# Fitting a minibinder to the mixed surface of a DUF1857 protein

The site on this DUF1857 family protein from Undibacterium posed an awkward chemical problem. Tyrosines, methionines and aliphatic side chains lay among arginines and acidic residues, so a binder had to cover greasy surface without stranding charged groups away from water. Nothing was measured in a lab: structures and outcomes alike came from a model's prediction of the interface.

Target sequence: MKFEHLVAINDLSNPAIPVISRAELWRGLVLRAEMPKLFIPYLDDALIEDRTEVSMQRRLRYGELVVTDTVTLTHQQHVHYDVPAQGEIPPSTMRMTIEEPQPLALFVRFVYDDHLPDSDDAEQKMMNDYRRSAYQAADVDTVSQIRQLAESGQLDGHFNG

Starting binder, a helical design of 63 residues: MTRLERRFKPLNADPPASAKFIAVQQASDKEKLLEKFRRVLEVMGFSPEEVEEMVEEMRELLS

Folding the sequences together gives this model.
């Protein structure tokens, strides 16, 4: 089953809201993968392994829970998280895609996929609704943190400009 | 402010952590689901008090 959520980054109709560039947004999304403790409360440790320009292996610890994933980067387009089957943990993915229908009209589309069929079972539907609500809230928090980092100059860079 | 909004949002934010809750969802009945949910929360280091509150919130959700 897929859970999809589109979150606006800029509100160009509101001059009181500072504008974030696509480059700043991209650095924020990459930073979320590289330094997840800045974004995720309750994460105790993160270890980045086998880093390349376009990929990384991660080992994440929440208390005694340890889970690994593979993150792949497509420059200024999307960040893809792939959790393989491991022990009792089934496979799943999440993708954050930058969309820009007009210059600086930036959005991130979050897509979570658990690879499970839709269910007519009432308890499964309730669990799916619970997970959807949690994902949507987390997506808003991700964008809010990126905005805060951008406004504090921590995503600032003069690359090519 | 609801305890659900404060405690579960970050829990499901990261794909690795949320994958464990996918496993919980596959439990064969409600009571097994709630017990797996409890164990995941305990493994993640929530206090006994937090665990009981979140398990009861999940029980209410599923009722």
């Amino acid at each position: 089953m897929k859970f999809e959520h589109l979150v606006a980054i800029n509100d160009l109709s509101n001059p009181a809201i500072p504008v974030i560039s696509r480059a700043e947004l991209w650095r924020g999304l990459v930073l979320r993968a590289e330094m997840p403790k800045l974004f995720i409360p309750y994460l105790d440790d993160a270890l980045i392994e086998d880093r390349t320009e376009v990929s990384m292996q991660r080992r994440l610890r929440y208390g005694e829970l340890v889970v690994t994933d593979t993150v792949t980067l497509t420059h200024q387009q999307h960040v893809h998280y792939d959790v393989p089957a491991q022990g009792e943990i089934p496979p799943s993915t999440m993708r954050m895609t930058i969309e820009e229908p007009q210059p600086l009209a930036l959005f991130v589309r979050f897509v979570y996929d658990d690879h499970l069929p839709d269910s007519d079972d009432a308890e499964q539907k309730m669990m799916n609704d619970y997970r959807r609500s949690a994902y949507q809230a987390a997506d808003v928090d991700t964008v809010s943190q990126i905005r805060q980092l951008a406004e504090s100059g921590q995503l600032d860079g003069h690359f090519n400009g | 402010m609801t305890r659900l909004e404060r405690r579960f949002k970050p829990l499901n934010a990261d794909p690795p952590a949320s994958a464990k809750f996918i496993a919980v969802q596959q439990a064969s009945d409600k009571e097994k689901l709630l017990e797996k949910f409890r164990r995941v929360l305990e493994v993640m280091g929530f206090s006994p008090e937090e665990v009981e509150e979140m398990v009861e919130e999940m029980r209410e959700l599923l009722s």

Each round made replacements in the best design so far and was judged against it. Replacements always refer to the binder.

## The helical flanks and the charged loop

Round 1 tried P10W+K30E, which was predicted to be harmless but no real help, and was not kept. Binder P10 had no steady partner, whereas the tryptophan lay against target I40, P41, Y42 and D141. K30E, however, put an acid beside target E123, and binder D14 lost its salt bridge to target R32. The added packing and poorer electrostatics may have cancelled.

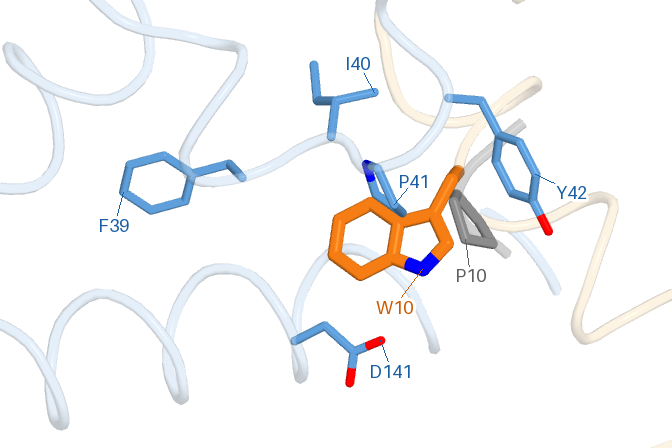
P10W beside target I40, P41, Y42 and D141, with the old side chain in gray, the new one in orange and target residues in blue. Each close-up shows one of several predicted models, with close polar atoms joined by dashes; the text follows the consensus of the predictions, so the two can differ.

In round 2, K9L+F37N+M58L came out far behind in the prediction. Binder M58 had rested on target M127 and Y130, while binder K9 only grazed target A134. Binder F37 had no steady target contact, so a polar asparagine there may have disturbed the binder's own fold. As with every large setback described here, the variant was dropped, and the model could not place it reliably enough to show new contacts.

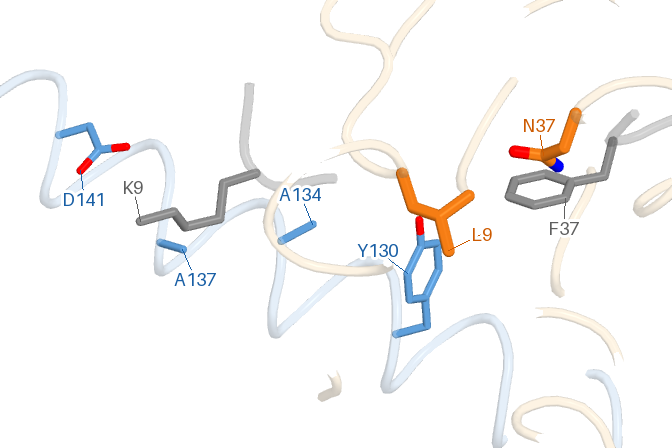
K9L and F37N laid onto the earlier pose, with target Y130, A134, A137 and D141.

D14Q+M44A, in round 3, was strongly disfavored by the calculation. In the binder's loop, D14 had formed salt bridges with target R32 and R58 and a hydrogen bond with target Y62. Binder M44, on helix 3, had covered target Y62 and L65. Glutamine lacks the charge and alanine the reach, so either could have been responsible.

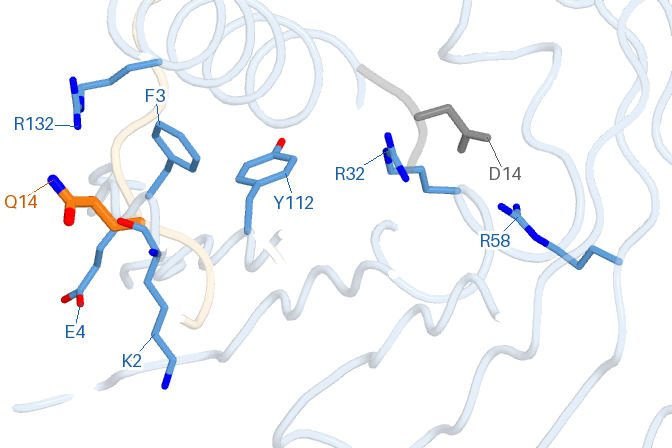
D14Q superimposed on the earlier pose, with target residues including R32, R58 and Y112.

## Helix 2 and the target's strands

Round 4 combined A19V+M44L and left the design much less likely to bind, by the model. Binder A19 sat just within reach of target V83, I89, P90 and S92, where a branched valine may have been crowded. Leucine kept position 44 hydrophobic, but perhaps could not follow methionine's flexible path across target Y62 and L65.

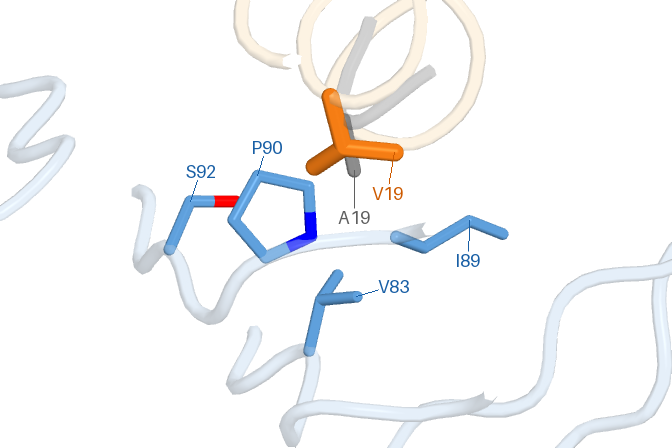
A19V among target V83, I89, P90 and S92.

With K9F+S18M in round 5, the binder was predicted to bind far more weakly. Its small S18 had nestled against target Y135, and methionine may have needed more room than that spot offered. K9F also exchanged a flexible, charged side chain near target A134 for a rigid ring.

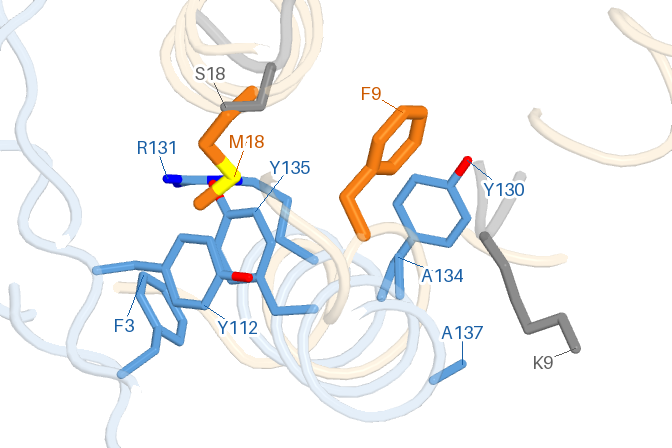
K9F and S18M laid onto the earlier pose, near target Y130, R131, A134 and Y135.

Round 6, P15R+A19V+S63I, was predicted to be very harmful. Binder P15 had fitted against target Y81 and M94, a largely nonpolar patch that would seem ill suited to a long, charged arginine. Binder S63 only brushed target M126. A19V had now appeared in another setback, though never alone, so its own cost stayed unknown.

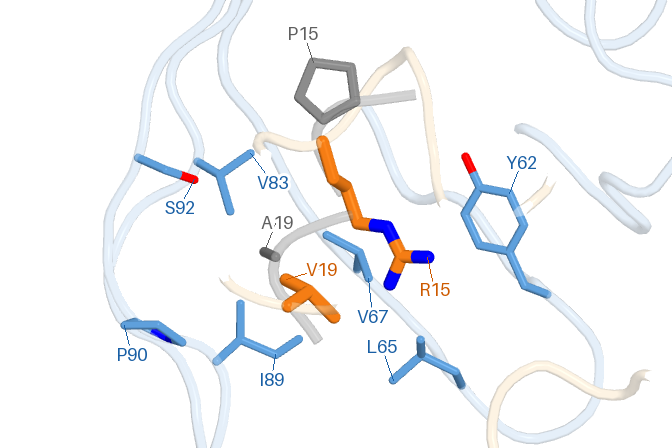
P15R and A19V with target Y62, V67, V83, I89 and P90.

The replacements of round 7, P16E+S18D+L33P, fell far behind in the prediction. Binder P16 had touched target L60, V67, D69 and V83, so glutamate would have brought a charge among hydrophobic groups and next to another acid. S18D added a further charge by target Y135. Binder L33 had leaned on target M127, and a proline there could also have broken helix 3.

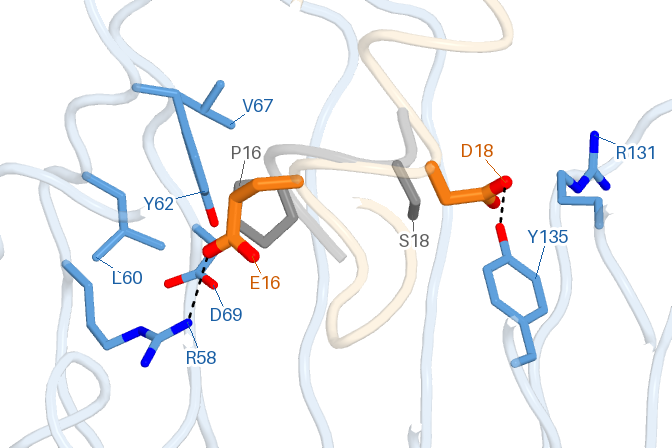
P16E and S18D with target L60, V67, D69 and Y135.

## Around the target's tyrosines

In round 8, K30M+L61F was heavily disfavored by the calculation. Binder K30 made only glancing contact with target E123, while L61 on binder helix 4 lay against target Y130. Position 30 had already changed in round 1 without an overall penalty, which pointed tentatively to a poor fit of the phenylalanine ring.

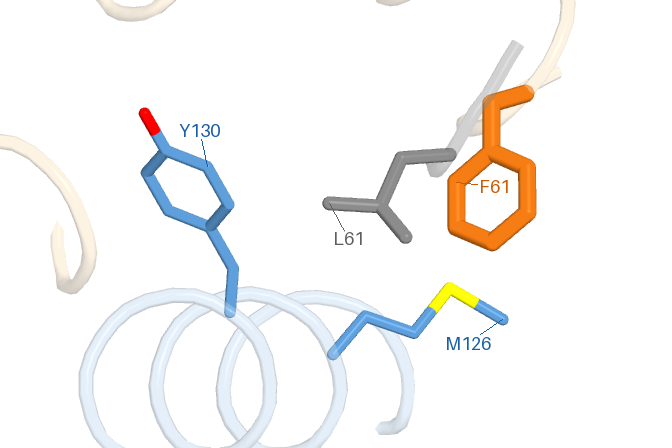
L61F placed on the earlier pose, beside target M126 and Y130.

Round 9 brought P16F+K30N, which the model found much less likely to bind. Phenylalanine matched the greasy character of target L60, V67 and V83, but was probably too large for the space that proline had occupied. Losing the faint contact between binder K30 and target E123 seemed a weaker explanation.

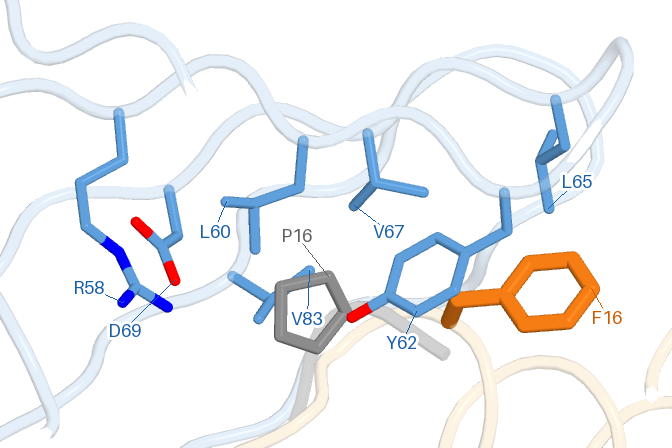
P16F facing target L60, V67, D69 and V83.

For Q26R+F46S in round 10, the prediction was much weaker binding. Binder Q26 had rested against target L116, and binder F46, in a loop, against target Y42. The pair put a charge beside a leucine and removed an aromatic partner for the tyrosine, and either might have been costly.

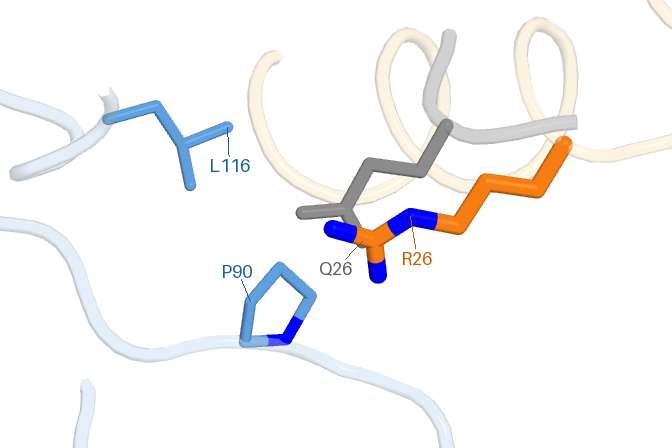
Q26R near target P90 and L116.

Round 11 tested L4F+F37R+L61G, and the calculation disfavored it by a wide margin. Glycine removed the side chain that met target Y130 and may have loosened binder helix 4. Neither L4 nor F37 of the binder had a steady target contact, so the interface did not explain any part they played.

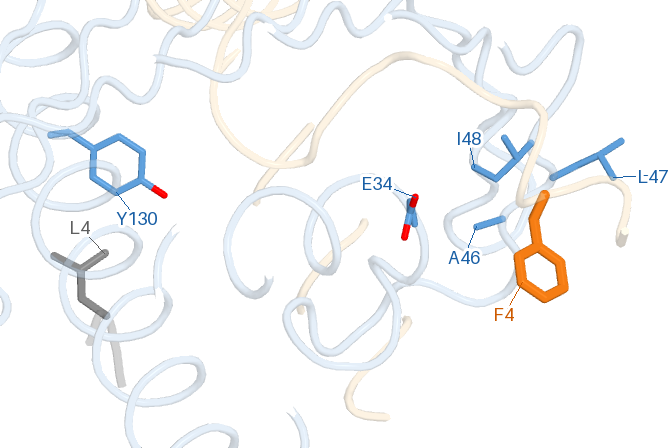
L4F laid onto the earlier pose, with target E34, A46, L47, I48 and Y130.

D14Y+F46W followed in round 12 and was predicted to be severely harmful. Like the earlier glutamine, tyrosine could not supply a negative charge to target R32 and R58. That suggested the aspartate mattered, although the larger ring at binder position 46 might also have fitted badly against target Y42.

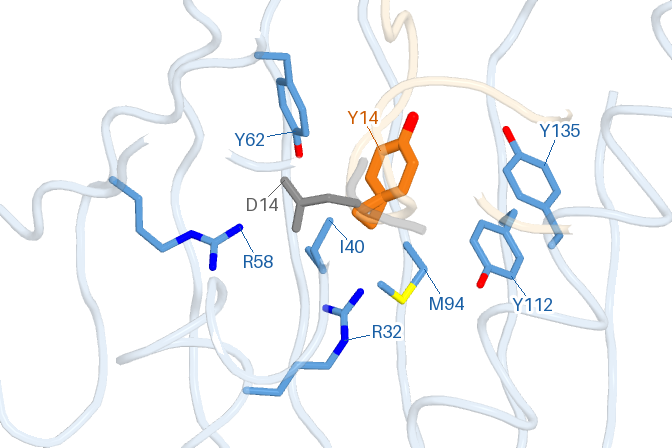
D14Y with target R32, I40, R58 and Y62.

In round 13, F8Y+A23G came out far behind in the prediction. Binder F8 had lain against target Y130, and tyrosine added a hydroxyl that would need both space and a polar partner. Binder A23 only skimmed target E88 and P90, but glycine could have destabilized helix 2. The contacts alone did not account for so large a drop.

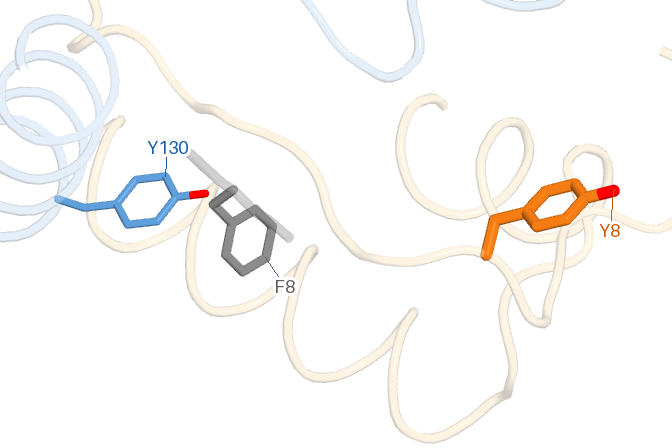
F8Y superimposed on the earlier pose, next to target Y130.

Round 14 used F8M+A17L, which was favored by the calculation and became the best design so far. The partners stayed the same: binder position 8 still met target Y130, and position 17 still met target Y62. Flexible methionine may have settled better against its ring, or leucine may have covered more surface than alanine had. Neither was tested separately.

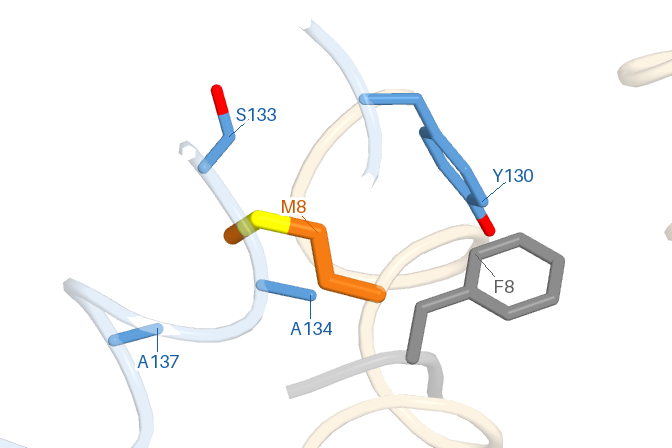
F8M beside target Y130, S133, A134 and A137.

## The target's loops and neighboring surfaces

In round 15, P10E+A23D came out ahead in the prediction, and both replacements were carried forward. Where proline had only grazed target Y42, binder E10 hydrogen-bonded to it and lay against both it and target P41. Binder D23 made closer contact with target E88 despite their like charges. Elsewhere, binder M44 reached target Y42 and binder E5 gained a backbone hydrogen bond with target Y130. The gains around target Y42 may have outweighed any repulsion.

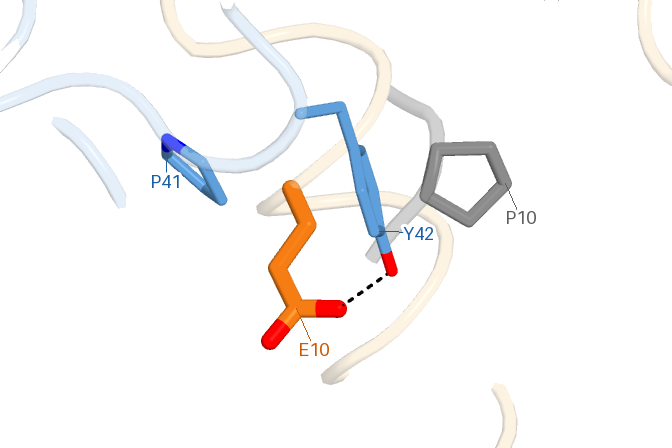
P10E with target P41 and Y42, the old binder laid onto the new pose.

Round 16 introduced L4F+K20G+L62Y, and the variant was predicted to bind much more weakly. By then binder L4 rested on target Y130, binder K20 on target L65 and I89, and binder L62 on target M127. Lysine's long hydrocarbon stem can serve as packing surface, which glycine would have removed entirely. The aromatic rings may also have been too bulky for places that suited leucine.

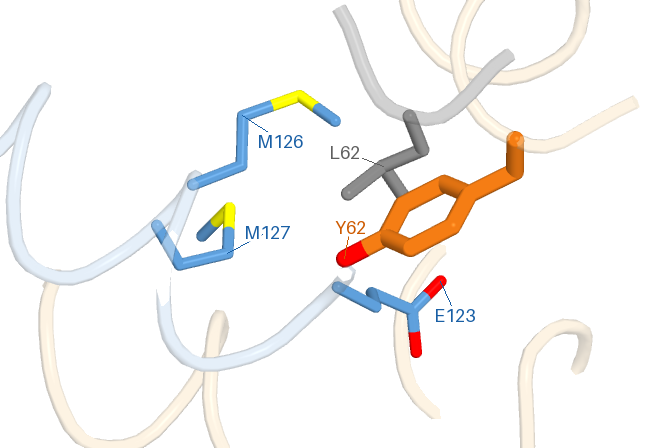
L62Y placed on the earlier pose, near target E123, M126 and M127.

E5K+P16G+V40F, in round 17, was more likely to bind, by the model, and became the best design so far. Binder F40 lay against target L65, which valine had scarcely reached. The other replacements reduced contact: binder G16 only skimmed target V67 and V83, and binder K5 lacked the earlier backbone hydrogen bond with target Y130.

Contacts along binder helix 1 shifted too. Its M8 reached target R131, its A13 met target Y42 as its L11 let go, and its E10 switched to a backbone hydrogen bond with that tyrosine. Given the glutamate and phenylalanine tried at position 16, a small residue there may have let the binder seat better, though the new ring at position 40 could equally have supplied the gain.

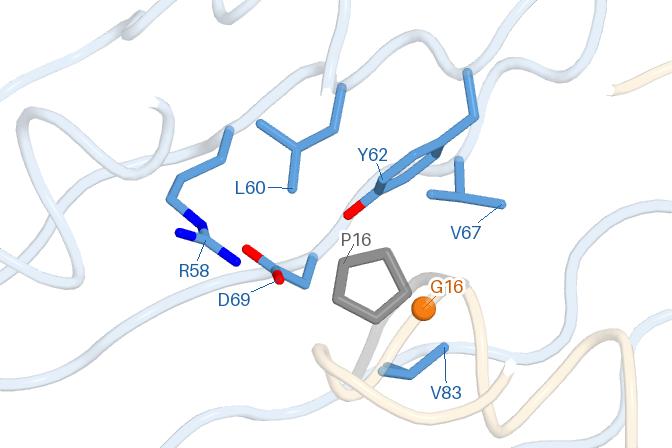
P16G with target L60, V67, D69 and V83.

Round 18 paired K36E+M44S and was predicted to be very harmful. Binder K36 had formed a salt bridge with target E88, so the reversal would have left that acid facing both E36 and D23 of the binder. Serine also gave up methionine's hydrophobic reach toward target Y62.

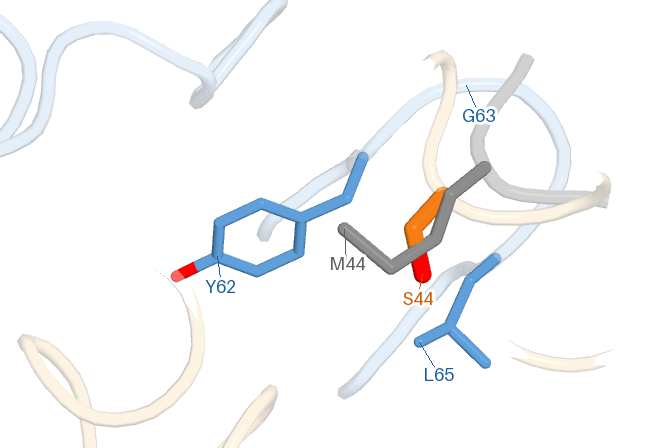
M44S beside target Y62, G63 and L65.

Round 19 made A13G+V43A, which was predicted to be helpful and was kept. Binder G13 retained the backbone hydrogen bond with target R32 but no longer leaned on target Y42. Binder A43 likewise held its backbone-to-backbone bond with target E64 while giving up packing against target E64 and L65. Meanwhile target Y42 gained contact with binder L17 and traded its backbone hydrogen bond from binder E10 to K9, and binder A19 settled onto target V83. Trimming side chains where the backbone did the bonding may have allowed a closer fit nearby.

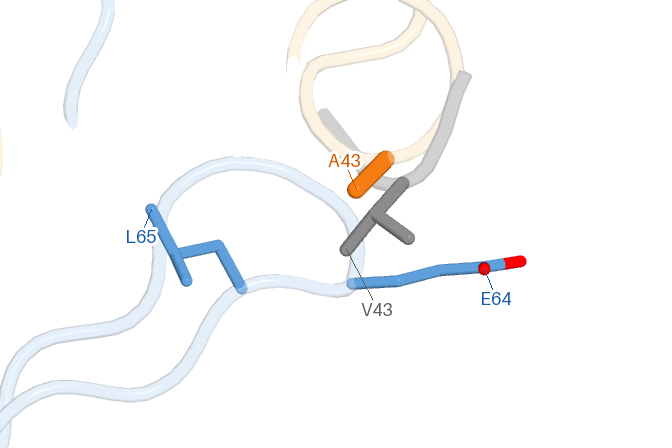
V43A next to target E64 and L65.

## The interface as a whole

The round 19 design was the best overall and came out far ahead of the start in the prediction. It carried E5K+F8M+P10E+A13G+P16G+A17L+A23D+V40F+V43A.

Final sequence: MTRLKRRMKELNGDPGLSAKFIDVQQASDKEKLLEKFRRFLEAMGFSPEEVEEMVEEMRELLS

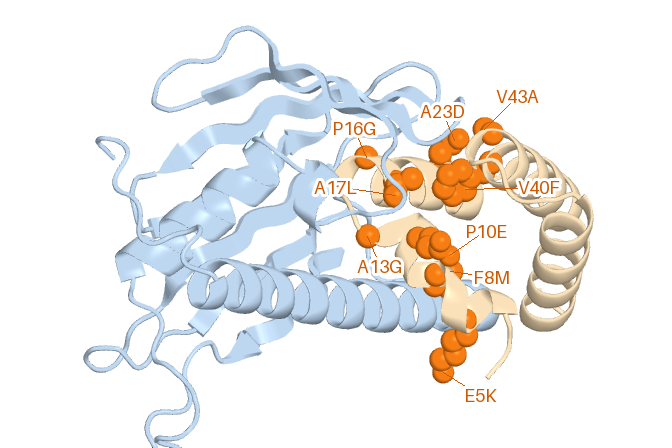
The whole final complex, with the target in pale blue, the binder in pale orange and side chains that differ from the start as orange spheres.

Because replacements always came in groups, the preferences at single positions remained inferences. The predictions favored an acid at binder position 14 facing target R32 and R58, and a lysine at position 36 facing target E88. In the final model, binder K9 also paired with target D141. Binder Q25 hydrogen-bonded to target Q124, N128 and R131, and binder I22 lay against target P90, D114 and R131, although neither was ever varied.

Around these contacts, the favored designs covered the target's tyrosines with aliphatic side chains: binder L4, M8 and L61 on target Y130, and binder L17 and M44 on target Y62. Binder L33, M58 and L62 surrounded target M127, binder F40 and K20 met target L65, and binder P15 fitted against target Y81 and M94. Small residues were favored at binder positions 13, 16, 18, 19 and 43.

The changes to avoid, going by the predictions, were removing the charge of binder D14, reversing that of K36, adding bulk or charge at positions 15, 16, 18 and 19, replacing M44 or L61, and making F37 polar. Overall, the model favored a binder with matched charges at its anchors, flexible hydrophobic cover over the tyrosines, and little bulk where the start of helix 2 met the target.